# Substitutions in a nanobody against a RelE/ParE family toxin

The target was a RelE/ParE family toxin from a type II toxin-antitoxin system of Gemmatimonas sp.

Target sequence: MALIAEFHPEARAEFDAAMEYYELVRPRLGSAFLAEVQAATAYAQRLPQAGAPVSDDLRRTFIRRFPYYLLYATEATRIYILAVAHFRRRPGYWRSRSGA

The binder was a nanobody (VHH) with this starting sequence: EVQLVESGGGLVQPGGSLRLSCAASGFKFFMSDMSWVRQAPGKGLEWIGRIHPTLTINYNPSLKSLVTISRDNSKNTLYLQMNSLRAEDTATYYCARDVYRLGSRRPYTIDYWGQGTTVTVSS

The two are predicted to dock like this:
């Protein structure tokens, strides 16, 4: 069974803000960001253990072309995306989200 | 101005399939959550599901086996595929734009509705 991808509410907010920001910078840059997030999400769904370990339960995968990574946990039926994190955010700022 | 125009409704026999479309205009469709909602004659509104910009889909659990939601951002179009239709699936089906708000007690709110397209399941 393929894993379902789900976004923590705060990860969704990070994704929305980044997508909106890039679209304001230049037409089609927001849609390019969306496409790269979709690709990174699909990669994590297909090969959840290929992401770089961040902790015992959490892995990350980079979003191409943009200074962001997806932080996710793998569960029995889903990957749970805890952050769409800009490289400049402090590592671990998302730790309160893992109980969601 | 925001417009949502549903199409593809009609008469279908029990056990049949139907694909509904919703043409969107007047906003950046690719950035928006979109929902399908239906209303059977004389009944209240029943939420079917929501598709996110990330293509993550949340379904009403009671309808999940019946429906598939998809979108084509290049055509600004939302789709609802319905299979194994029953008489109880007779309803007006609405396309809706959904707005997500972080921190709200009600994180999703529909702010625009289409006019609806009617599906009748009858022999």
């Amino acid at each position: 069974m393929a894993l379902i991808a789900e976004f923590h509410p705060e990860a969704r907010a990070e994704f929305d803000a980044a997508m909106e920001y890039y679209e304001l910078v230049r037409p089609r840059l927001g849609s390019a960001f969306l496409a790269e997030v979709q690709a990174a999400t699909a990669y994590a769904q297909r090969l959840p253990q290929a992401g770089a370990p961040v902790s015992d339960d959490l892995r990350r995968t980079f979003i191409r072309r943009f200074p962001y990574y997806l932080l996710y946990a793998t569960e029995a039926t889903r990957i749970y995306i805890l952050a769409v994190a800009h490289f400049r955010r402090r590592p671990g700022y998302w730790r309160s989200r893992s109980g969601a | 101005e925001v417009q949502l125009v549903e199409s593809g409704g009609g008469l279908v026999q029990p056990g049949g399939s139907l694909r509904l479309s919703c043409a969107a205009s007047g906003f950046k469709f690719f950035m928006s959550d979109m929902s399908w909602v239906r209303q059977a004659p004389g009944k209240g509104l029943e939420w079917i599901g929501r598709i996110h910009p990330t293509l993550t889909i949340n379904y009403n659990p009671s309808l999940k086996s019946l429906v598939t939601i998809s979108r084509d951002n290049s055509k600004n179009t939302l789709y609802l595929q319905m299979n194994s239709l029953r008489a109880e699936d007779t309803a007006t089906y609405y396309c809706a734009r959904d707005v997500y708000r972080l921190g709200s007690r009600r994180p999703y709110t529909i702010d625009y509705w289409g006019q609806g397209t009617t599906v009748t399941v009858s022999s």

The site on the target comprised helical residues from Pro9 to Glu23 and from Gly30 to Gln38, together with the strand residues Ala5 and Phe7. Numbering is sequential along each chain and follows no antibody scheme.

All structures and outcomes described here are computed predictions that have not been verified by measurement. Each step altered the incumbent, the best design up to that point, and was judged against it.

## Step 1: L102Y

Taken on its own, L102Y was predicted to favor binding, and the variant became the incumbent. Leu102, in the binder's CDR3 loop, had rested against target Pro9, Glu10 and Ala13, and tyrosine kept the same partners. The gain may therefore have come from a broad ring covering this helical surface better than a branched side chain.

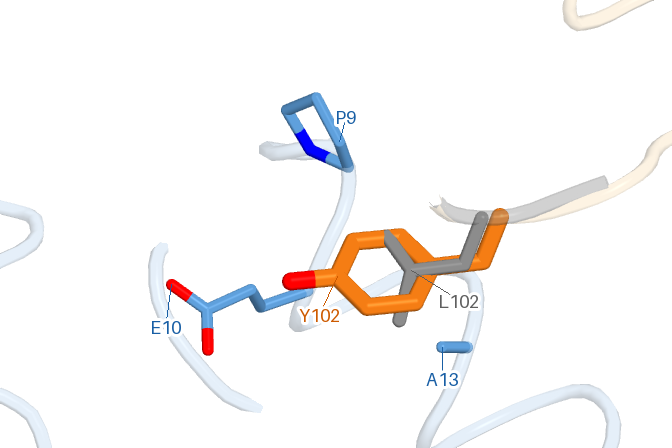
L102Y, with the old side chain in gray, the new one in orange, and target Pro9, Glu10 and Ala13 in blue. The close-ups each come from a single predicted structure, whose polar contacts are dashed; the description keeps to bonds found in a majority of the models.

## Step 2: F30L

Judged against the incumbent, F30L conferred greatly diminished predicted binding and was dropped. Phe30, in the binder's CDR1, had nestled among target Met19, Glu23, Gly30, Ser31 and Leu34. The variant could not be placed reliably on the target, but leucine, though hydrophobic, plausibly lacked the reach and flat shape to fill that space.

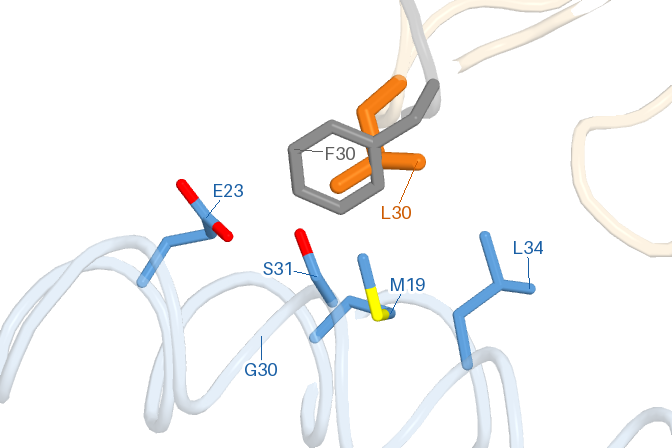
F30L beside target Met19, Glu23, Gly30, Ser31 and Leu34.

## Step 3: P53L + Y102R

When P53L + Y102R was introduced, the modelled complex was far weaker, and neither substitution was kept. Binder Pro53, in CDR2, had touched target Phe15 and made a backbone hydrogen bond to target Gln38, while binder Tyr102 covered the patch around target Pro9. No dependable structure emerged. Losing proline's rigidity or exchanging the aromatic ring for a charge could each have been responsible.

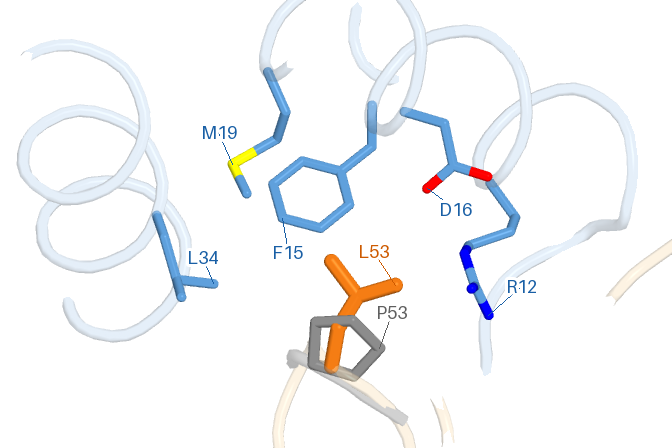
P53L near target Arg12, Phe15, Asp16, Met19 and Leu34.

## Step 4: D33T + Y102K

D33T + Y102K, when placed in the incumbent, shifted predicted binding very unfavorably and was discarded. Threonine could not preserve the salt bridge between Asp33 of CDR1 and target Arg12, and lysine put a flexible, positive side chain in place of the binder's Tyr102 ring. Both made the binder more positive near a target arginine, a possible cause, although the variant's geometry was uncertain and the effects could not be separated.

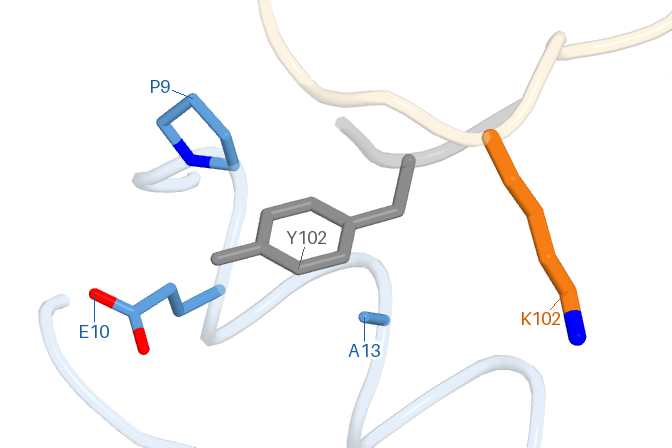
Y102K, laid onto the earlier design's pose, with target Pro9, Glu10 and Ala13.

## Step 5: Y102F + Y108E

Taken as a pair, Y102F + Y108E was predicted to disfavor binding strongly, so the incumbent stood. The first substitution removed only a hydroxyl from the ring facing target Pro9, Glu10 and Ala13. The second put a carboxylate in place of CDR3's Tyr108, which had only grazed target Arg12 in the incumbent. An acid near arginine might seem attractive, but there was no trustworthy arrangement to show such a pairing or explain the loss.

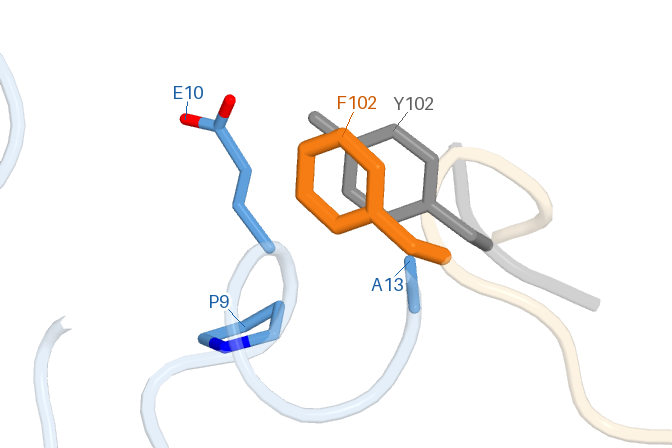
Y102F next to target Pro9, Glu10 and Ala13.

## Step 6: P53M

Compared with the incumbent, P53M conferred much poorer computed binding and was set aside. This time the binder's proline, with its contacts to target Phe15 and Gln38, was replaced alone, and the binding mode again became unclear. Proline restricts the backbone, so it may have held CDR2 in a shape that a longer, flexible residue could not maintain.

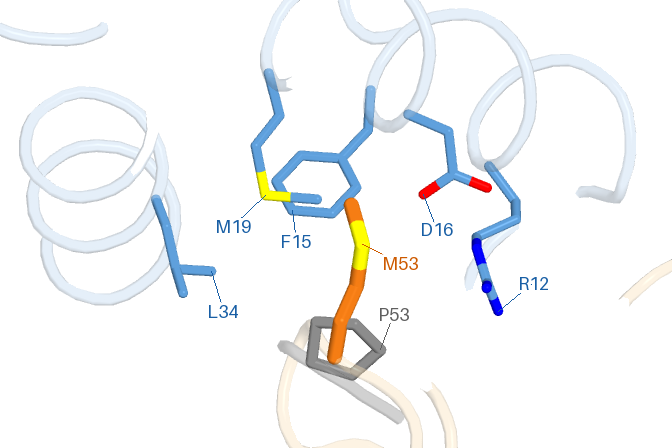
P53M, superimposed on the earlier design's pose, with target Arg12, Phe15, Asp16, Met19 and Leu34.

## Step 7: F30I

With F30I introduced, the predicted complex was weaker, and the binder kept Phe30. The penalty was milder than with leucine, a difference left unexplained because neither variant had a reliable structure. Both results suggested that an aliphatic side chain was a poor replacement for the ring between target Met19 and Leu34.

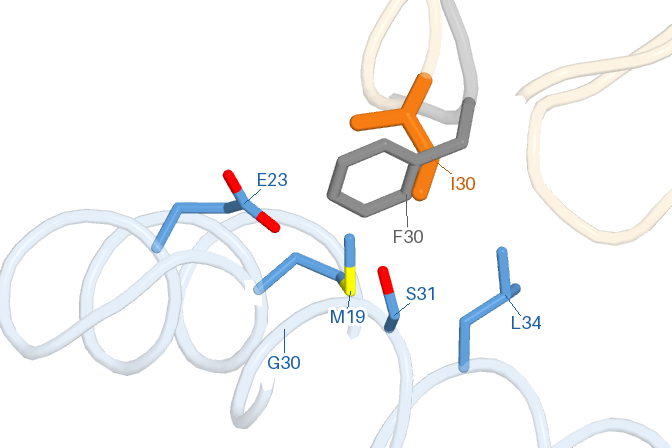
F30I among target Met19, Glu23, Gly30, Ser31 and Leu34.

## Step 8: F30W

Placed in the incumbent, F30W shifted modelled binding sharply for the worse and was rejected. Tryptophan kept this binder position aromatic, yet its contacts could not be established. Its fused rings may have been too large for the space phenylalanine occupied against target Gly30 and Ser31.

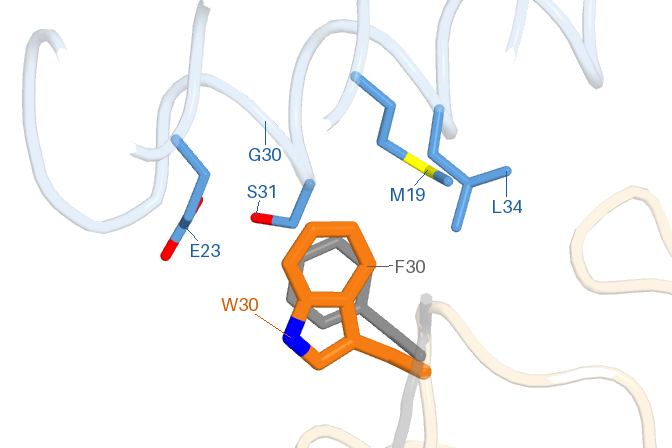
F30W with target Met19, Glu23, Gly30, Ser31 and Leu34.

## Step 9: F30Y

By itself, F30Y was predicted to disfavor binding, though less than tryptophan had, and it was not retained. Tyrosine added just a hydroxyl to the binder's Phe30, but even this left the docking uncertain. That group may have crowded the surrounding target residues or been buried without a hydrogen-bonding partner.

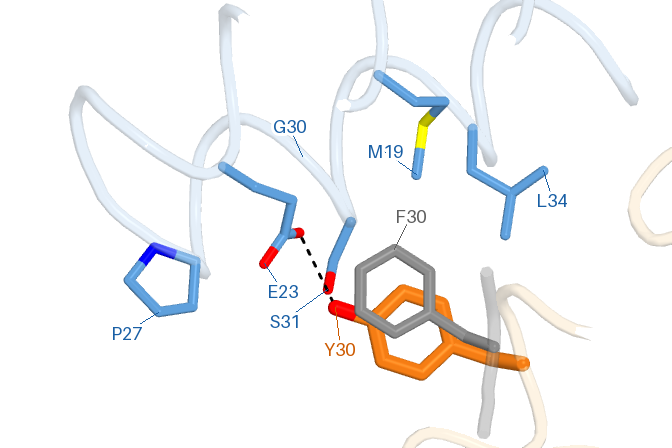
F30Y near target Met19, Glu23, Pro27, Gly30, Ser31 and Leu34.

## Step 10: H52W

Judged against the incumbent, H52W conferred improved predicted binding and was carried forward with L102Y. His52 of CDR2 had hydrogen-bonded to target Arg12. Tryptophan instead lay against both Arg12 and Phe7 of the target, and binder Pro53 gained a contact with target Leu34. An indole offers a wide face to arginine and aromatic neighbors, and the added packing probably outweighed the lost hydrogen bond.

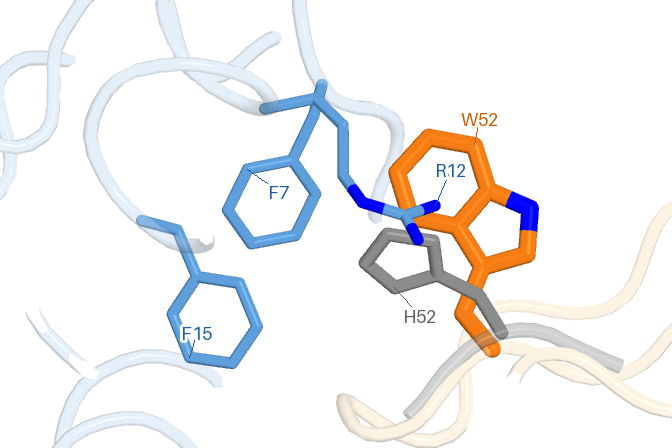
H52W beside target Phe7, Arg12 and Phe15.

## Step 11: D33E

When D33E was introduced, the computed complex was much weaker, so binder Asp33 stayed. Glutamate preserved the charge used in the salt bridge to target Arg12 but added a methylene group, and no convincing placement was found. The bridge seemed to depend on side-chain length as well as charge.

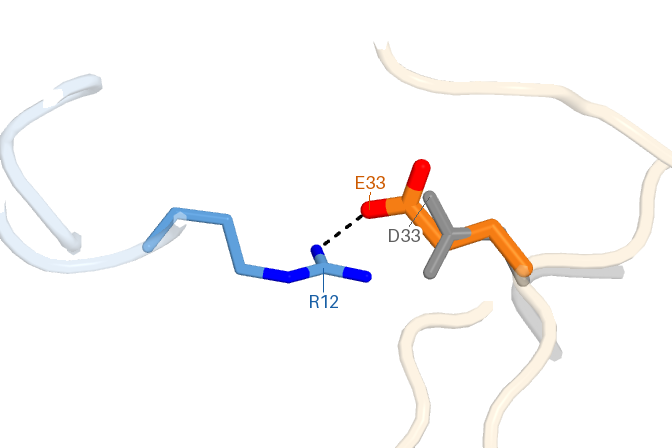
D33E with target Arg12.

## Step 12: T54V + Y102F

T54V + Y102F, when placed in the incumbent, left predicted binding about where it was and was not adopted. In CDR2, valine kept Thr54's contacts with target Phe7 and Phe15 and added target Leu34. Binder Phe102 covered the same patch as tyrosine. Unless opposing effects cancelled, the tyrosine hydroxyl mattered little, which made Y108E the likelier cause of the loss in step 5.

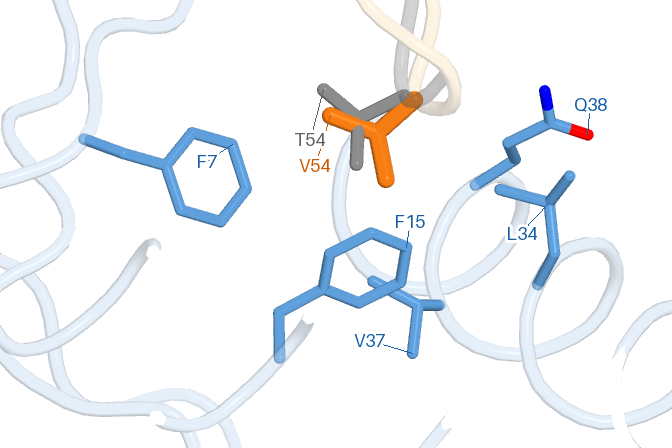
T54V among target Phe7, Phe15, Leu34, Val37 and Gln38.

## Step 13: S32Y + T54L

Taken together, S32Y + T54L was predicted to favor binding, and both substitutions entered the incumbent. Binder Leu54 retained target Phe7 and Phe15 as partners and also reached target Leu34 and Val37. Meanwhile, binder Pro53 and Leu55 lost their packing against target Phe15 and Gln38, respectively.

Position 32 in CDR1 had no consistent target contact as serine or tyrosine. Better filling of the hydrophobic patch was thus an appealing explanation, but neither substitution was tested alone.

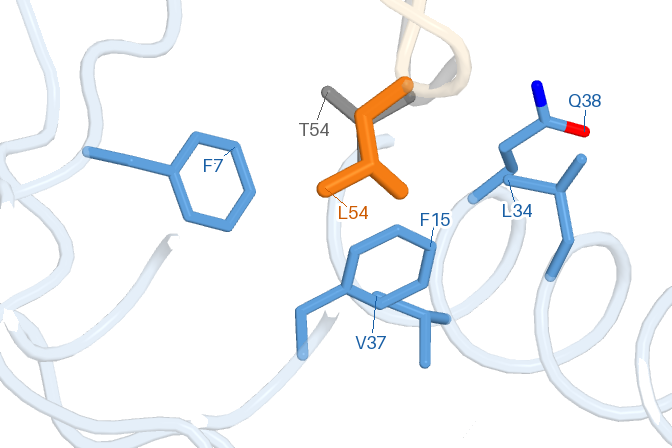
T54L with target Phe7, Phe15, Leu34, Val37 and Gln38.

## Step 14: W52R

Relative to the incumbent, W52R conferred diminished modelled binding and was dropped. Binder Arg52 formed a salt bridge with target Glu6, but gave up tryptophan's packing and brought a positive charge close to target Arg12. Binder Pro53 also lost touch with target Leu34. Repulsion and poorer packing apparently cost more than the new ion pair returned.

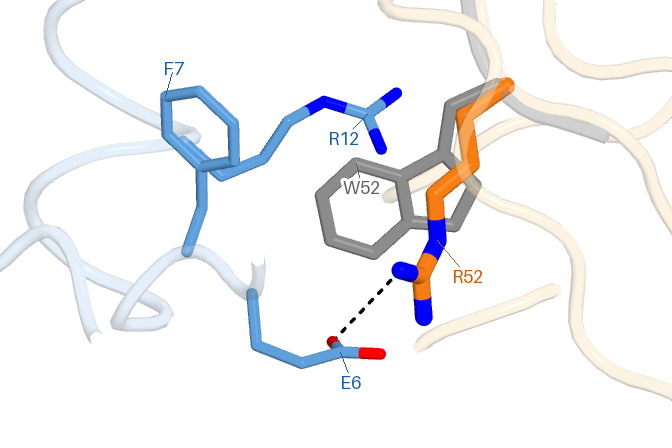
W52R near target Glu6, Phe7 and Arg12.

## Step 15: Y100I

Once Y100I was introduced, the predicted complex was far weaker, and the incumbent was unchanged. Tyr100 of CDR3 had leaned on target Arg12, whereas isoleucine made no lasting contact with the target. The shorter, branched side chain presumably could not replace the flat surface that the ring offered the arginine.

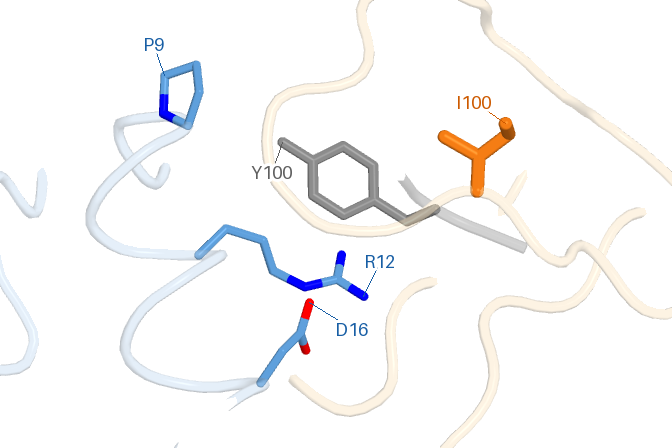
Y100I beside target Pro9, Arg12 and Asp16.

## Step 16: F30L

F30L, placed this time in the updated incumbent, again shifted computed binding very unfavorably and was rejected. Here the contacts could be read: binder Leu30 still touched target Met19 and Ser31, but no longer target Glu23, Gly30 or Leu34. Packing also disappeared between binder Lys28 and target Glu23, and between binder Pro53 and target Leu34. The phenyl ring therefore seemed to help seat other parts of the interface too.

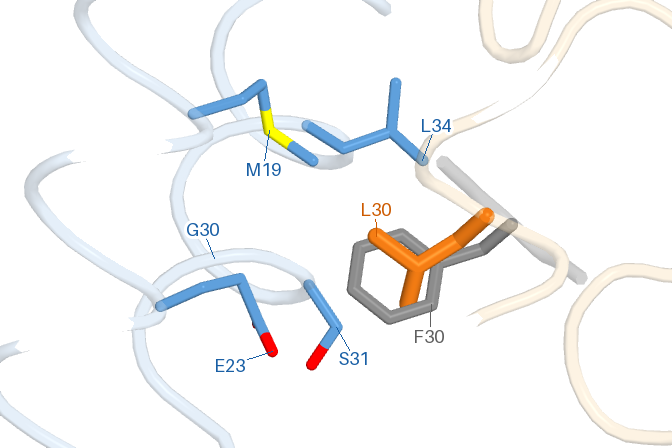
F30L among target Met19, Glu23, Gly30, Ser31 and Leu34.

## Step 17: T56I

On its own, T56I was predicted to favor binding, and it joined the incumbent. Thr56 of CDR2 had hydrogen-bonded to the backbone of target Ala5. Isoleucine traded that bond for contact with target Phe7, while binder Tyr100 regained a hydrogen bond to the backbone of target Pro9 that the starting design had possessed. As at binder position 52, nonpolar contact with Phe7 seemed worth more than the polar interaction it displaced.

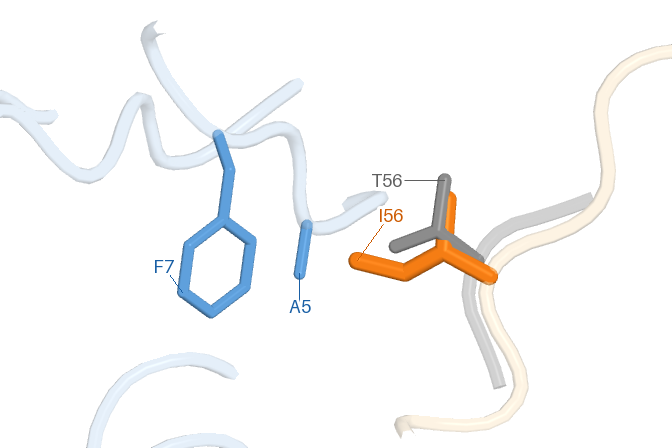
T56I next to target Ala5 and Phe7.

## Step 18: M31I + L55I

Judged against the incumbent, M31I + L55I conferred greatly reduced predicted binding and was discarded. Met31 of CDR1 had stretched along target Met19, Glu20 and Glu23, but isoleucine reached only Met19. Binder position 55 merely brushed target Gln38 before and after. The contacts pointed to the loss of methionine's reach, although the paired substitution could not prove it.

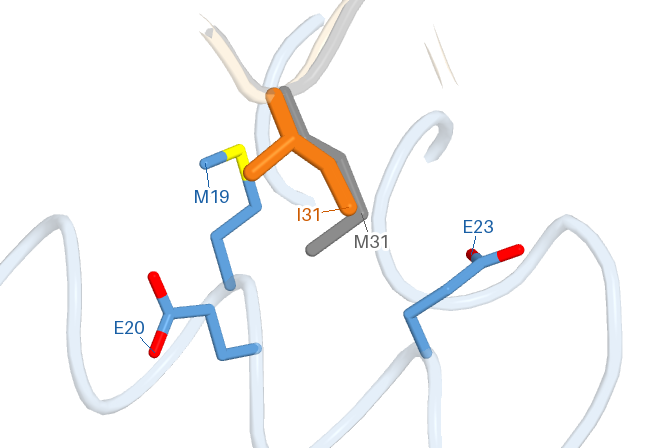
M31I with target Met19, Glu20 and Glu23.

## Step 19: L55G

When L55G was introduced, the modelled complex was essentially no different in strength, and binder Leu55 was retained. Like leucine, glycine had only a glancing contact with target Gln38. The backbone hydrogen bond to that glutamine passed from binder Pro53 to Leu54. Pro53 also left target Leu34, and binder Tyr100 lost its bond to target Pro9. Despite these rearrangements, the side chain at position 55 appeared to contribute little overall.

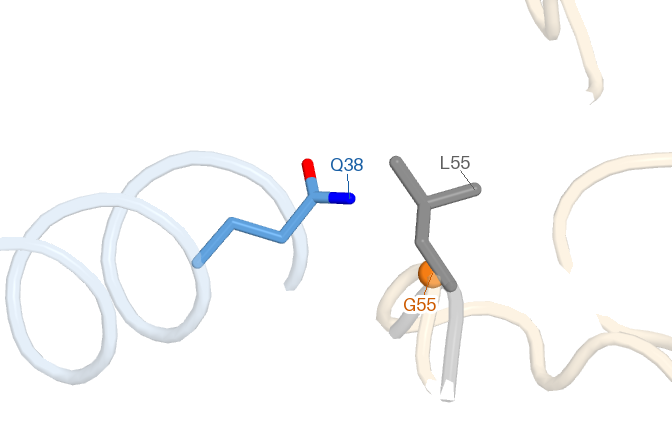
L55G beside target Gln38.

## The final design: S32Y + H52W + T54L + T56I + L102Y

The best design was the incumbent established in step 17, whose predicted binding was far better than that of the start.

Final sequence: EVQLVESGGGLVQPGGSLRLSCAASGFKFFMYDMSWVRQAPGKGLEWIGRIWPLLIINYNPSLKSLVTISRDNSKNTLYLQMNSLRAEDTATYYCARDVYRYGSRRPYTIDYWGQGTTVTVSS

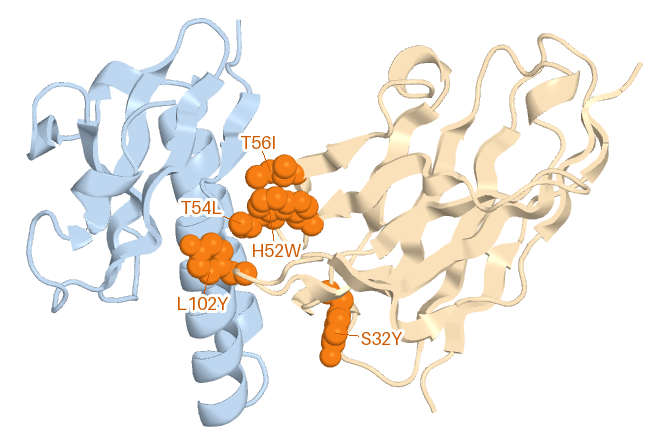
The whole final complex, with the target in pale blue, the binder in pale orange, and side chains that differ from the start as orange spheres.

## What this target wants from a binder

In CDR1, the predictions favored a precise fit. Binder Phe30, lying between target Met19 and Leu34, outperformed both smaller aliphatic and larger aromatic replacements. Beside it, the long Met31 followed the target helix, and Lys28, which was never varied, formed a salt bridge with target Glu23.

Around target Arg12, they favored a short acid at binder position 33 and aromatic faces at 52 and 100, supplied by aspartate, tryptophan and tyrosine. Another ring at binder position 102 suited target Pro9, Glu10 and Ala13, with its hydroxyl probably optional.

In CDR2, they favored keeping Pro53 and presenting hydrophobic side chains. Binder Trp52, Leu54 and Ile56 converged on target Phe7, and Leu54 extended to target Phe15, Leu34 and Val37, although its benefit was seen only together with binder Tyr32. Position 55 tolerated the loss of its side chain.

The predictions argued against replacing binder Phe30 or Pro53, lengthening Asp33, removing the ring at 100, or placing a positive charge at 52. Positive residues at 102, glutamate at 108 and isoleucine at 31 were also suspect, though each was tested only in a pair.